Mutating an antibody Fv against endothelial lipase

The target is endothelial lipase from Obtectomera, possibly a single domain of it: MNHNTYWLYTRENMYESQELRMNDPDSLTKSNFNVSKNTVFVVHGWKGNGTNTISRILTSAFLSDGDVNVIVVDYSTNADLMYILAMEAVNQVGEFLGLFIDWLNTFGMSYETTHLVGFSLGAHVVGLAGRFCNGAIKRITALDPAGPLWYDNENRIQNTDADYVEVIHTNMLLFGFDGKIGDADFYPNGGIFMPECSINACSHSISYIYMAQ

The starting Fv, VH and VL: VH: EVQLQESGPSLVKPSQTLSLTCSVTGDKKGGGERSWIRKFPGNKLEYMGYIGYSGSTKYHPSLKSRISITRDTSKNQHYLQLSSVTTEDTATYYCANKNLDYWGEGTLVTVSA VL: DIVLTQSPATLSVTPGDSVSLSCRASQSVDYRLHWYQQKSHESPRLLIKYTYALQSGIPSRFSGSGSGTDFTLSINSVETEDFGMYFCQQSQSFPYTFGGGTKLEIK

The site has a helical part and a loop part. VL faces helical Glu95, Leu99 and Phe132 of the target, while VH meets the loops around Glu154, Gln158 to Asp163, and Asp183. Binder residues always carry the label VH or VL, and unlabelled residues are the target's. Numbering is sequential along each chain, not by an antibody scheme.

All structures and outcomes here are computed, and none has been measured. Each mutant is made from the best design so far, the incumbent, and compared with it.

Mutant 1 is VH Tyr53Phe/VL Tyr50His. VH Tyr53, in CDR-H2, hydrogen-bonds to Thr160 and, through its backbone, to Glu154, and lies against Gln158. VL Tyr50, in CDR-L2, hydrogen-bonds to Glu95 and rests on Leu99 and Phe132. Once this variant is adopted, the binder is predicted to hold the target more loosely. VH Phe53 keeps only Gln158, while VL His50 keeps Leu99 and bonds to Asp102. New contacts with Asn23 and Asn134 apparently do not compensate, and either mutation could be responsible.

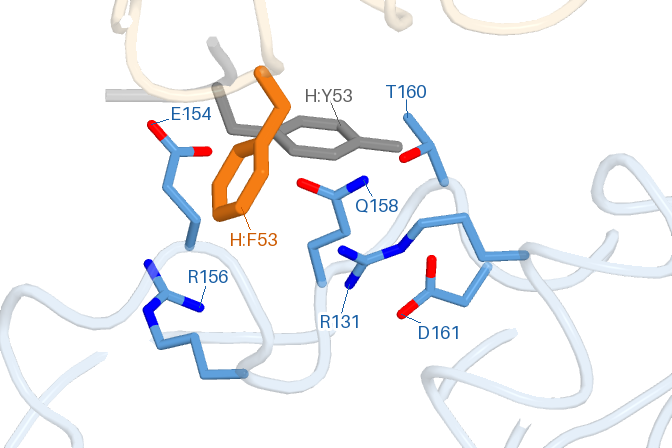
VH Tyr53Phe near Glu154, Gln158 and Thr160, with the old side chain gray, the new one orange and target residues blue. Each close-up shows one of several predicted models, with close polar atoms joined by dashes; only those that persist from model to model count as bonds in the text.

Mutant 2, VL Tyr50Asp, changes only the tyrosine that meets Glu95, Leu99 and Phe132. The predicted effect on binding is strongly negative. No reliable pose emerges, so the new contacts are unknown. Plausibly, aspartate is too short to cover the hydrophobic residues and is repelled by Glu95.

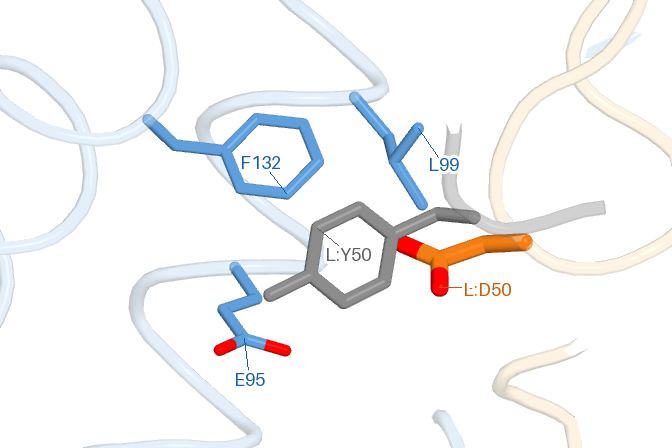
VL Tyr50Asp with Glu95, Leu99 and Phe132.

Mutant 3 is VH Tyr53Leu/Asp101Thr. The tyrosine contacts Glu154, Gln158 and Thr160, and the aspartate, in CDR-H3, only grazes Asn134. The pair leaves an about equally good binder in the prediction, so the incumbent stays. VH Leu53 leans on Thr160 and VH Thr101 hydrogen-bonds to Asn134, but the CDR-H2 bonds to Glu154 disappear. Gains and losses may cancel.

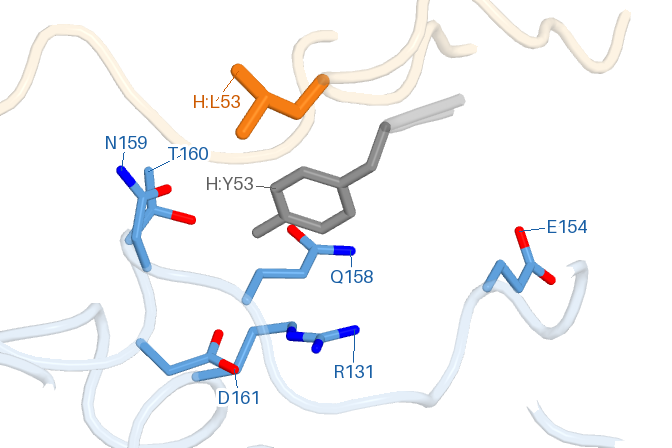
VH Tyr53Leu beside Glu154, Gln158 and Thr160.

Mutant 4, VH Asn99Arg, replaces a CDR-H3 residue that has no lasting contact with the target. This binder is a stronger predicted hit and becomes the incumbent. The arginine lies against Phe132, so its length probably lets it reach surface that asparagine cannot, while bringing a polar tip along.

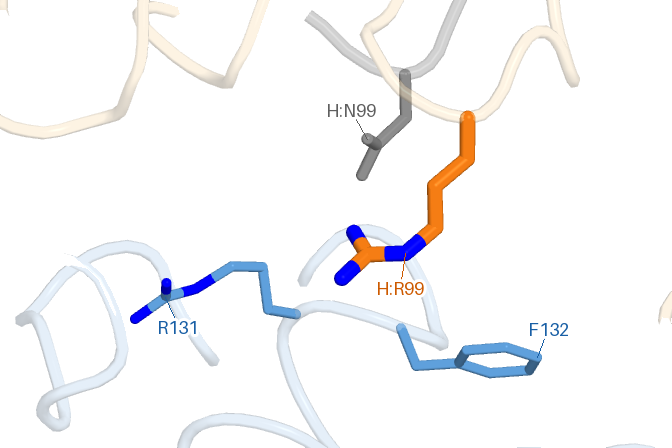
VH Asn99Arg with Arg131 and Phe132.

Mutant 5, VL Arg32Ser, alters the CDR-L1 residue that forms a salt bridge with Glu95. When it is introduced, predicted binding is greatly weakened. Serine makes no consistent contact. Having neither the reach nor the charge, it gives up what appears to be a central salt bridge.

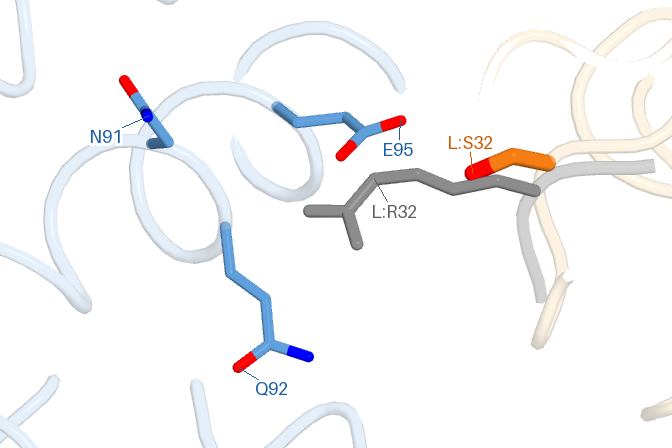
VL Arg32Ser near Gln92 and Glu95.

Mutant 6 is VH Tyr53Arg/VL Tyr50Glu. In the incumbent, the VH tyrosine touches Gln158, and the VL tyrosine covers Glu95, Leu99 and Phe132. The pair is likely a large setback. The complex cannot be modelled with confidence. Another acid beside Glu95 is suspect, given mutant 2, but the arginine's share is unknown.

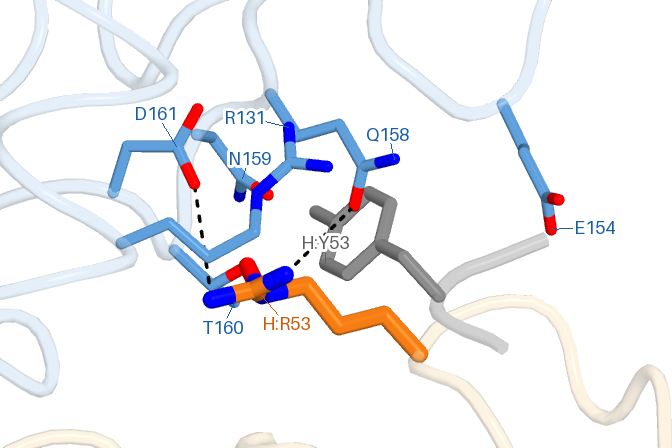
VH Tyr53Arg near Glu154, Gln158 and Thr160.

Mutant 7, VH Ser54Lys, changes a CDR-H2 serine that hydrogen-bonds to Glu154. With this variant, the binder is expected to bind much as before, and the incumbent stays. The lysine forms no salt bridge with Glu154 and instead sits near the like charge of Arg156. The serine's bond seems dispensable.

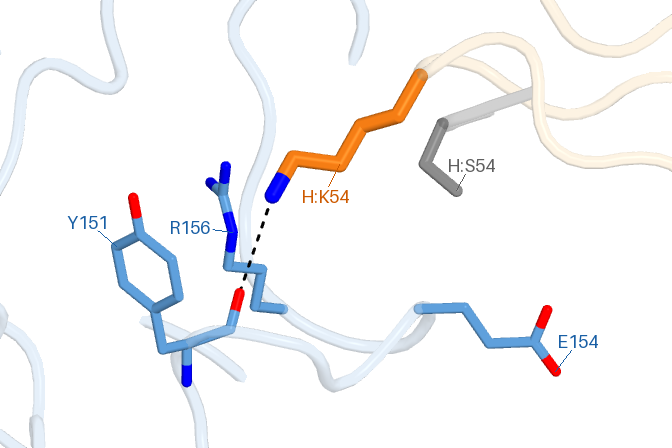
VH Ser54Lys with Glu154 and Arg156.

Mutant 8 is VH Lys29His, in CDR-H1. The lysine hydrogen-bonds to the backbone of Asn159, Ala162 and Asp163, touches Thr160 and forms a salt bridge with Asp183. The computed effect on binding is negative. Histidine retains Asn159, Thr160 and Ala162 but loses Asp163 and Asp183. Shorter and mostly uncharged, it probably cannot serve this acidic niche as an ammonium group does.

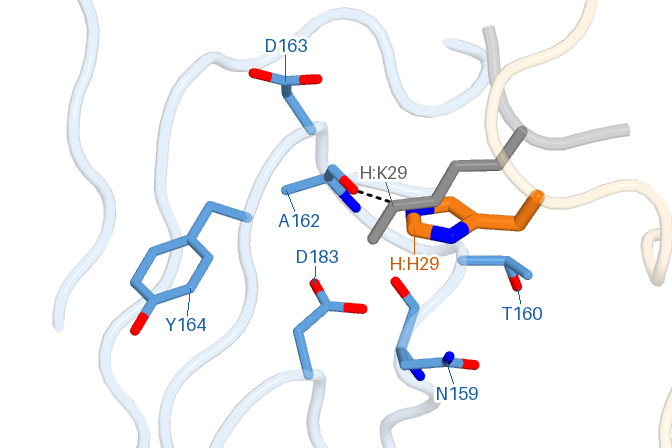
VH Lys29His among Asn159, Thr160, Ala162, Asp163 and Asp183.

Mutant 9, VL Lys49Val, changes a framework residue that lies along Leu99 and Phe132 and forms a salt bridge with Asp102. It leaves a far weaker predicted binder. Valine touches only Leu99. Lysine seems to do double duty here, with its hydrocarbon stem on the hydrophobic surface and its charge on the neighboring acid.

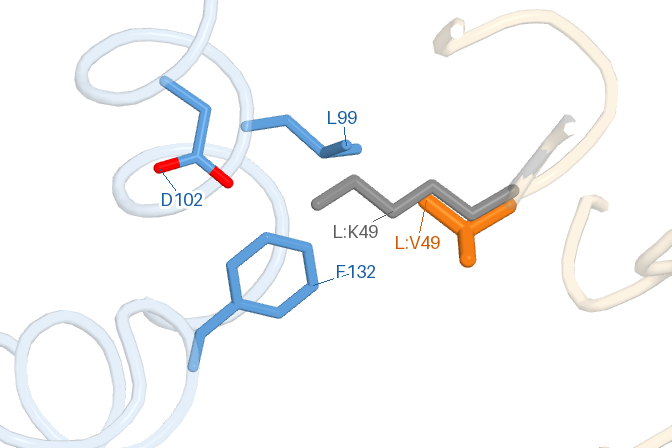
VL Lys49Val with Leu99, Asp102 and Phe132.

Mutant 10, VH Tyr53Asn, replaces the ring that rests against Gln158. This binder is a stronger hit in the prediction and takes over as incumbent. Asparagine hydrogen-bonds to Gln158 and Thr160, although VH Ser54 and VH Ser56 lose their bonds to Glu154. A compact polar group appears to suit this polar loop.

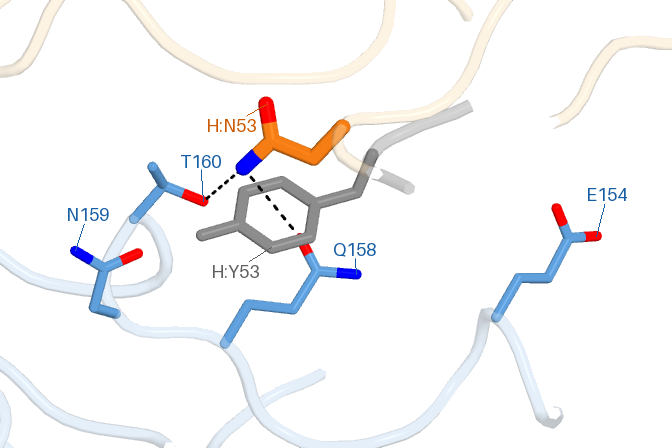
VH Tyr53Asn beside Glu154, Gln158 and Thr160.

Mutant 11 is VH Glu33Thr/VL Tyr50Trp. The CDR-H1 glutamate sits near the like charge of Glu154, and the tyrosine covers Glu95, Leu99 and Phe132. When both mutations are introduced, predicted binding is severely weakened. No trustworthy pose is available to explain it. Tryptophan may be too bulky for the tyrosine's place, but the mutations cannot be separated.

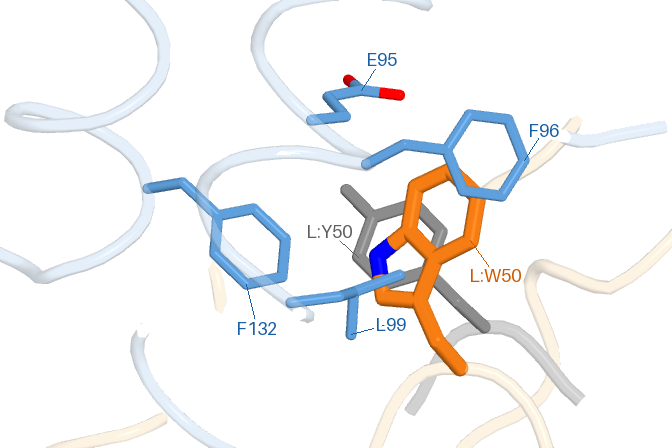
VL Tyr50Trp with Glu95, Phe96, Leu99 and Phe132.

Mutant 12, VH Glu33Asp, shortens the acid that lies near Glu154. It is likely a wash, and the incumbent stays. Aspartate withdraws from Glu154 without finding another partner, which suggests that the repulsion costs little.

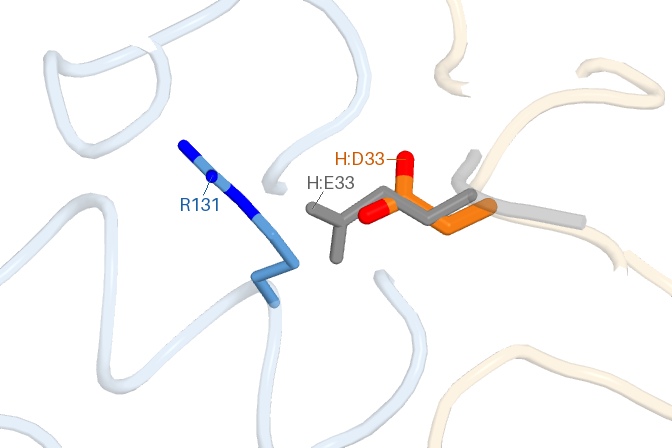
VH Glu33Asp with Arg131.

Mutant 13 is VH Tyr102Ser/VL Arg32Phe. The CDR-H3 tyrosine touches and hydrogen-bonds to Asn134, and the arginine pairs with Glu95. With this variant, the binder is predicted to bind far more loosely. Its placement is too uncertain to read contacts from. Losing the salt bridge could suffice, as mutant 5 suggests, though the serine may contribute.

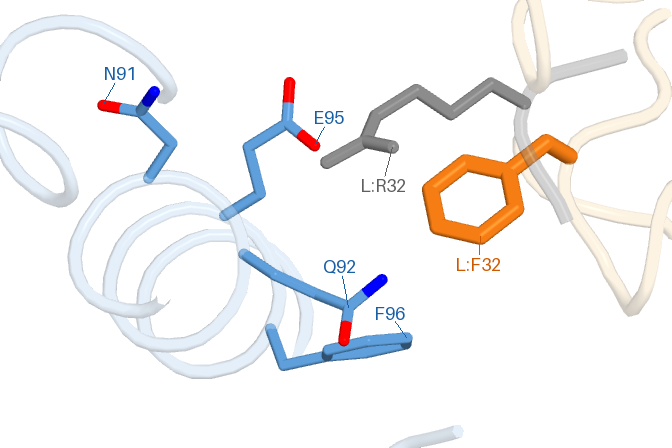
VL Arg32Phe near Gln92, Glu95 and Phe96.

Mutant 14 is VH Arg99Leu. In the incumbent, the arginine lies against Phe132 and hydrogen-bonds to Asn134 and to the backbone of Arg131 and Phe132. The modelled effect on binding is strongly negative. Leucine still touches Phe132 but makes none of those bonds, and VL Tyr31 loses contact with Gln92. Hydrophobic contact alone seems insufficient: the position appears to need both reach and hydrogen-bond donors.

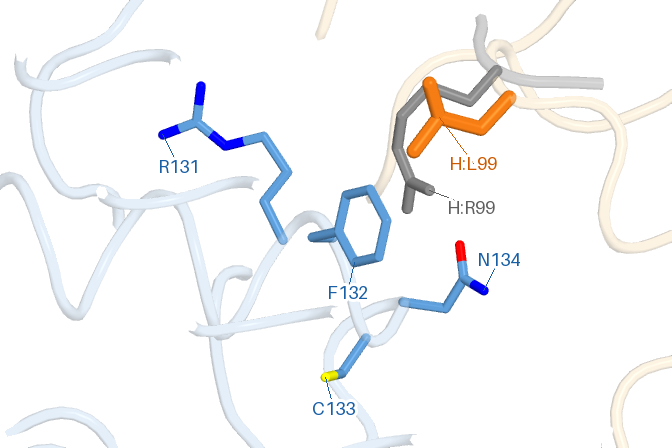
VH Arg99Leu with Arg131, Phe132 and Asn134.

Mutant 15 is VL Tyr52Trp/Ala53Leu, both in CDR-L2. The tyrosine has no persistent contact, and the alanine just brushes Leu99. The pair leaves a stronger predicted binder, which becomes the incumbent. Tryptophan settles against Met22, Asn23 and Trp103, and leucine against Asp102 and Trp103. VL Tyr31 leaves Gln92, Glu95 and Phe96, while VL Arg32 gains Phe96, VL Tyr50 regains its bond to Glu95 and VH Ser56 its bond to Glu154. Burying more hydrophobic surface probably helps, though the credit belongs to the pair.

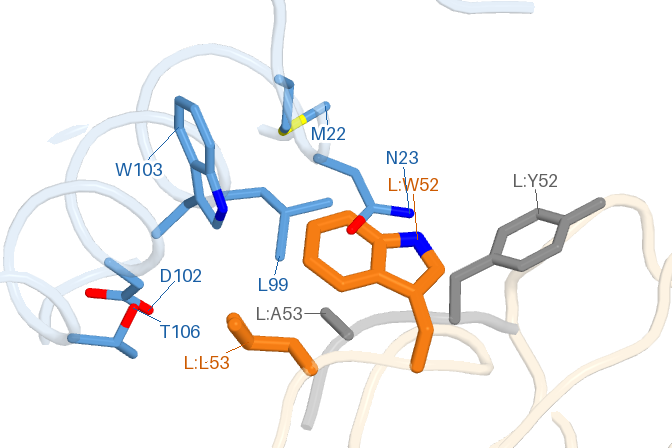
VL Tyr52Trp/Ala53Leu with Met22, Asn23, Asp102 and Trp103.

Mutant 16, VH Asn53Asp, puts a charge on the residue that hydrogen-bonds to Gln158. This binder is a comparable predicted hit, so asparagine is kept. Aspartate touches Gln158 and hydrogen-bonds to Thr160. Small size and polarity seem to matter more here than the choice of amide or acid.

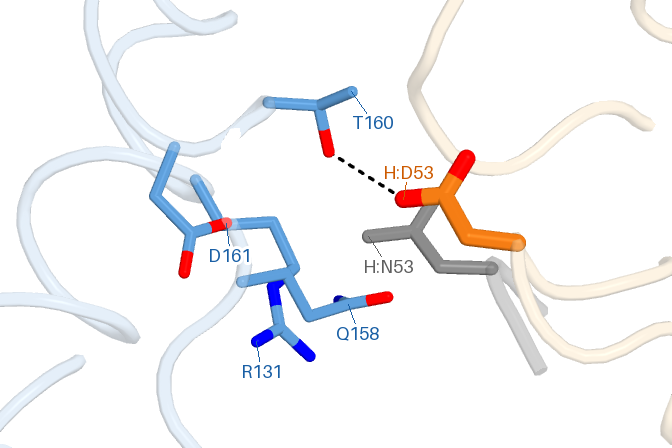
VH Asn53Asp beside Gln158 and Thr160.

Mutant 17, VL Tyr50Leu, replaces the tyrosine that hydrogen-bonds to Glu95 and covers Leu99 and Phe132. When it is introduced, predicted binding is sharply weakened. No dependable pose is found. Leucine is hydrophobic but lacks both the flat ring and the hydroxyl, and the site may need that combination.

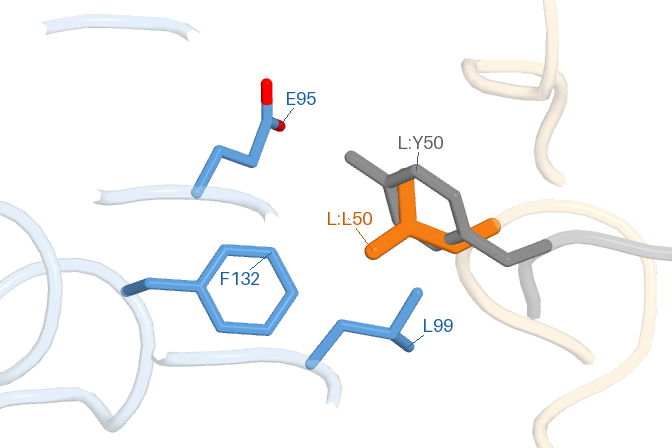
VL Tyr50Leu with Glu95, Leu99 and Phe132.

The best design overall is mutant 15, which carries VH Tyr53Asn/Asn99Arg and VL Tyr52Trp/Ala53Leu. Its interface is modelled with confidence, and it is predicted to bind far better than the starting Fv.

Its sequence is: VH: EVQLQESGPSLVKPSQTLSLTCSVTGDKKGGGERSWIRKFPGNKLEYMGYIGNSGSTKYHPSLKSRISITRDTSKNQHYLQLSSVTTEDTATYYCANKRLDYWGEGTLVTVSA VL: DIVLTQSPATLSVTPGDSVSLSCRASQSVDYRLHWYQQKSHESPRLLIKYTWLLQSGIPSRFSGSGSGTDFTLSINSVETEDFGMYFCQQSQSFPYTFGGGTKLEIK

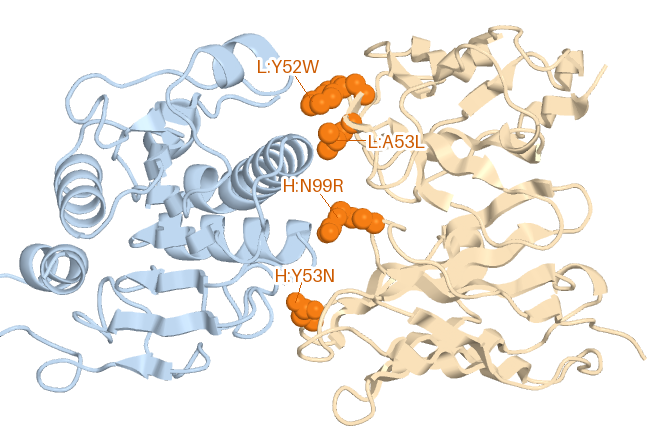
The final complex, with the target pale blue, the binder pale orange and side chains that differ from the start as orange spheres.

What does this target want? On its helices, the predictions favor long cations at VL 32 and VL 49, paired with Glu95 and Asp102. They favor tyrosine at VL 50, bonding to Glu95 while covering Leu99 and Phe132; every mutant that replaces it fares worse. Large hydrophobic side chains at VL 52 and VL 53, tested only together, extend the interface over Met22 and Trp103.

In VH, the predictions favor arginine at 99 to reach Phe132 and the adjacent backbone, lysine at 29 for the niche by Asp163 and Asp183, and a small polar residue at 53 for Gln158 and Thr160. VH 33 and VH 54 tolerate the single mutations tried, and hydrogen bonds to Glu154 appear expendable.

The predictions argue against placing an acid at VL 50, against trading the contacting lysines and arginines for shorter or uncharged residues, and against a purely hydrophobic side chain where the original supplies both packing and a key polar bond.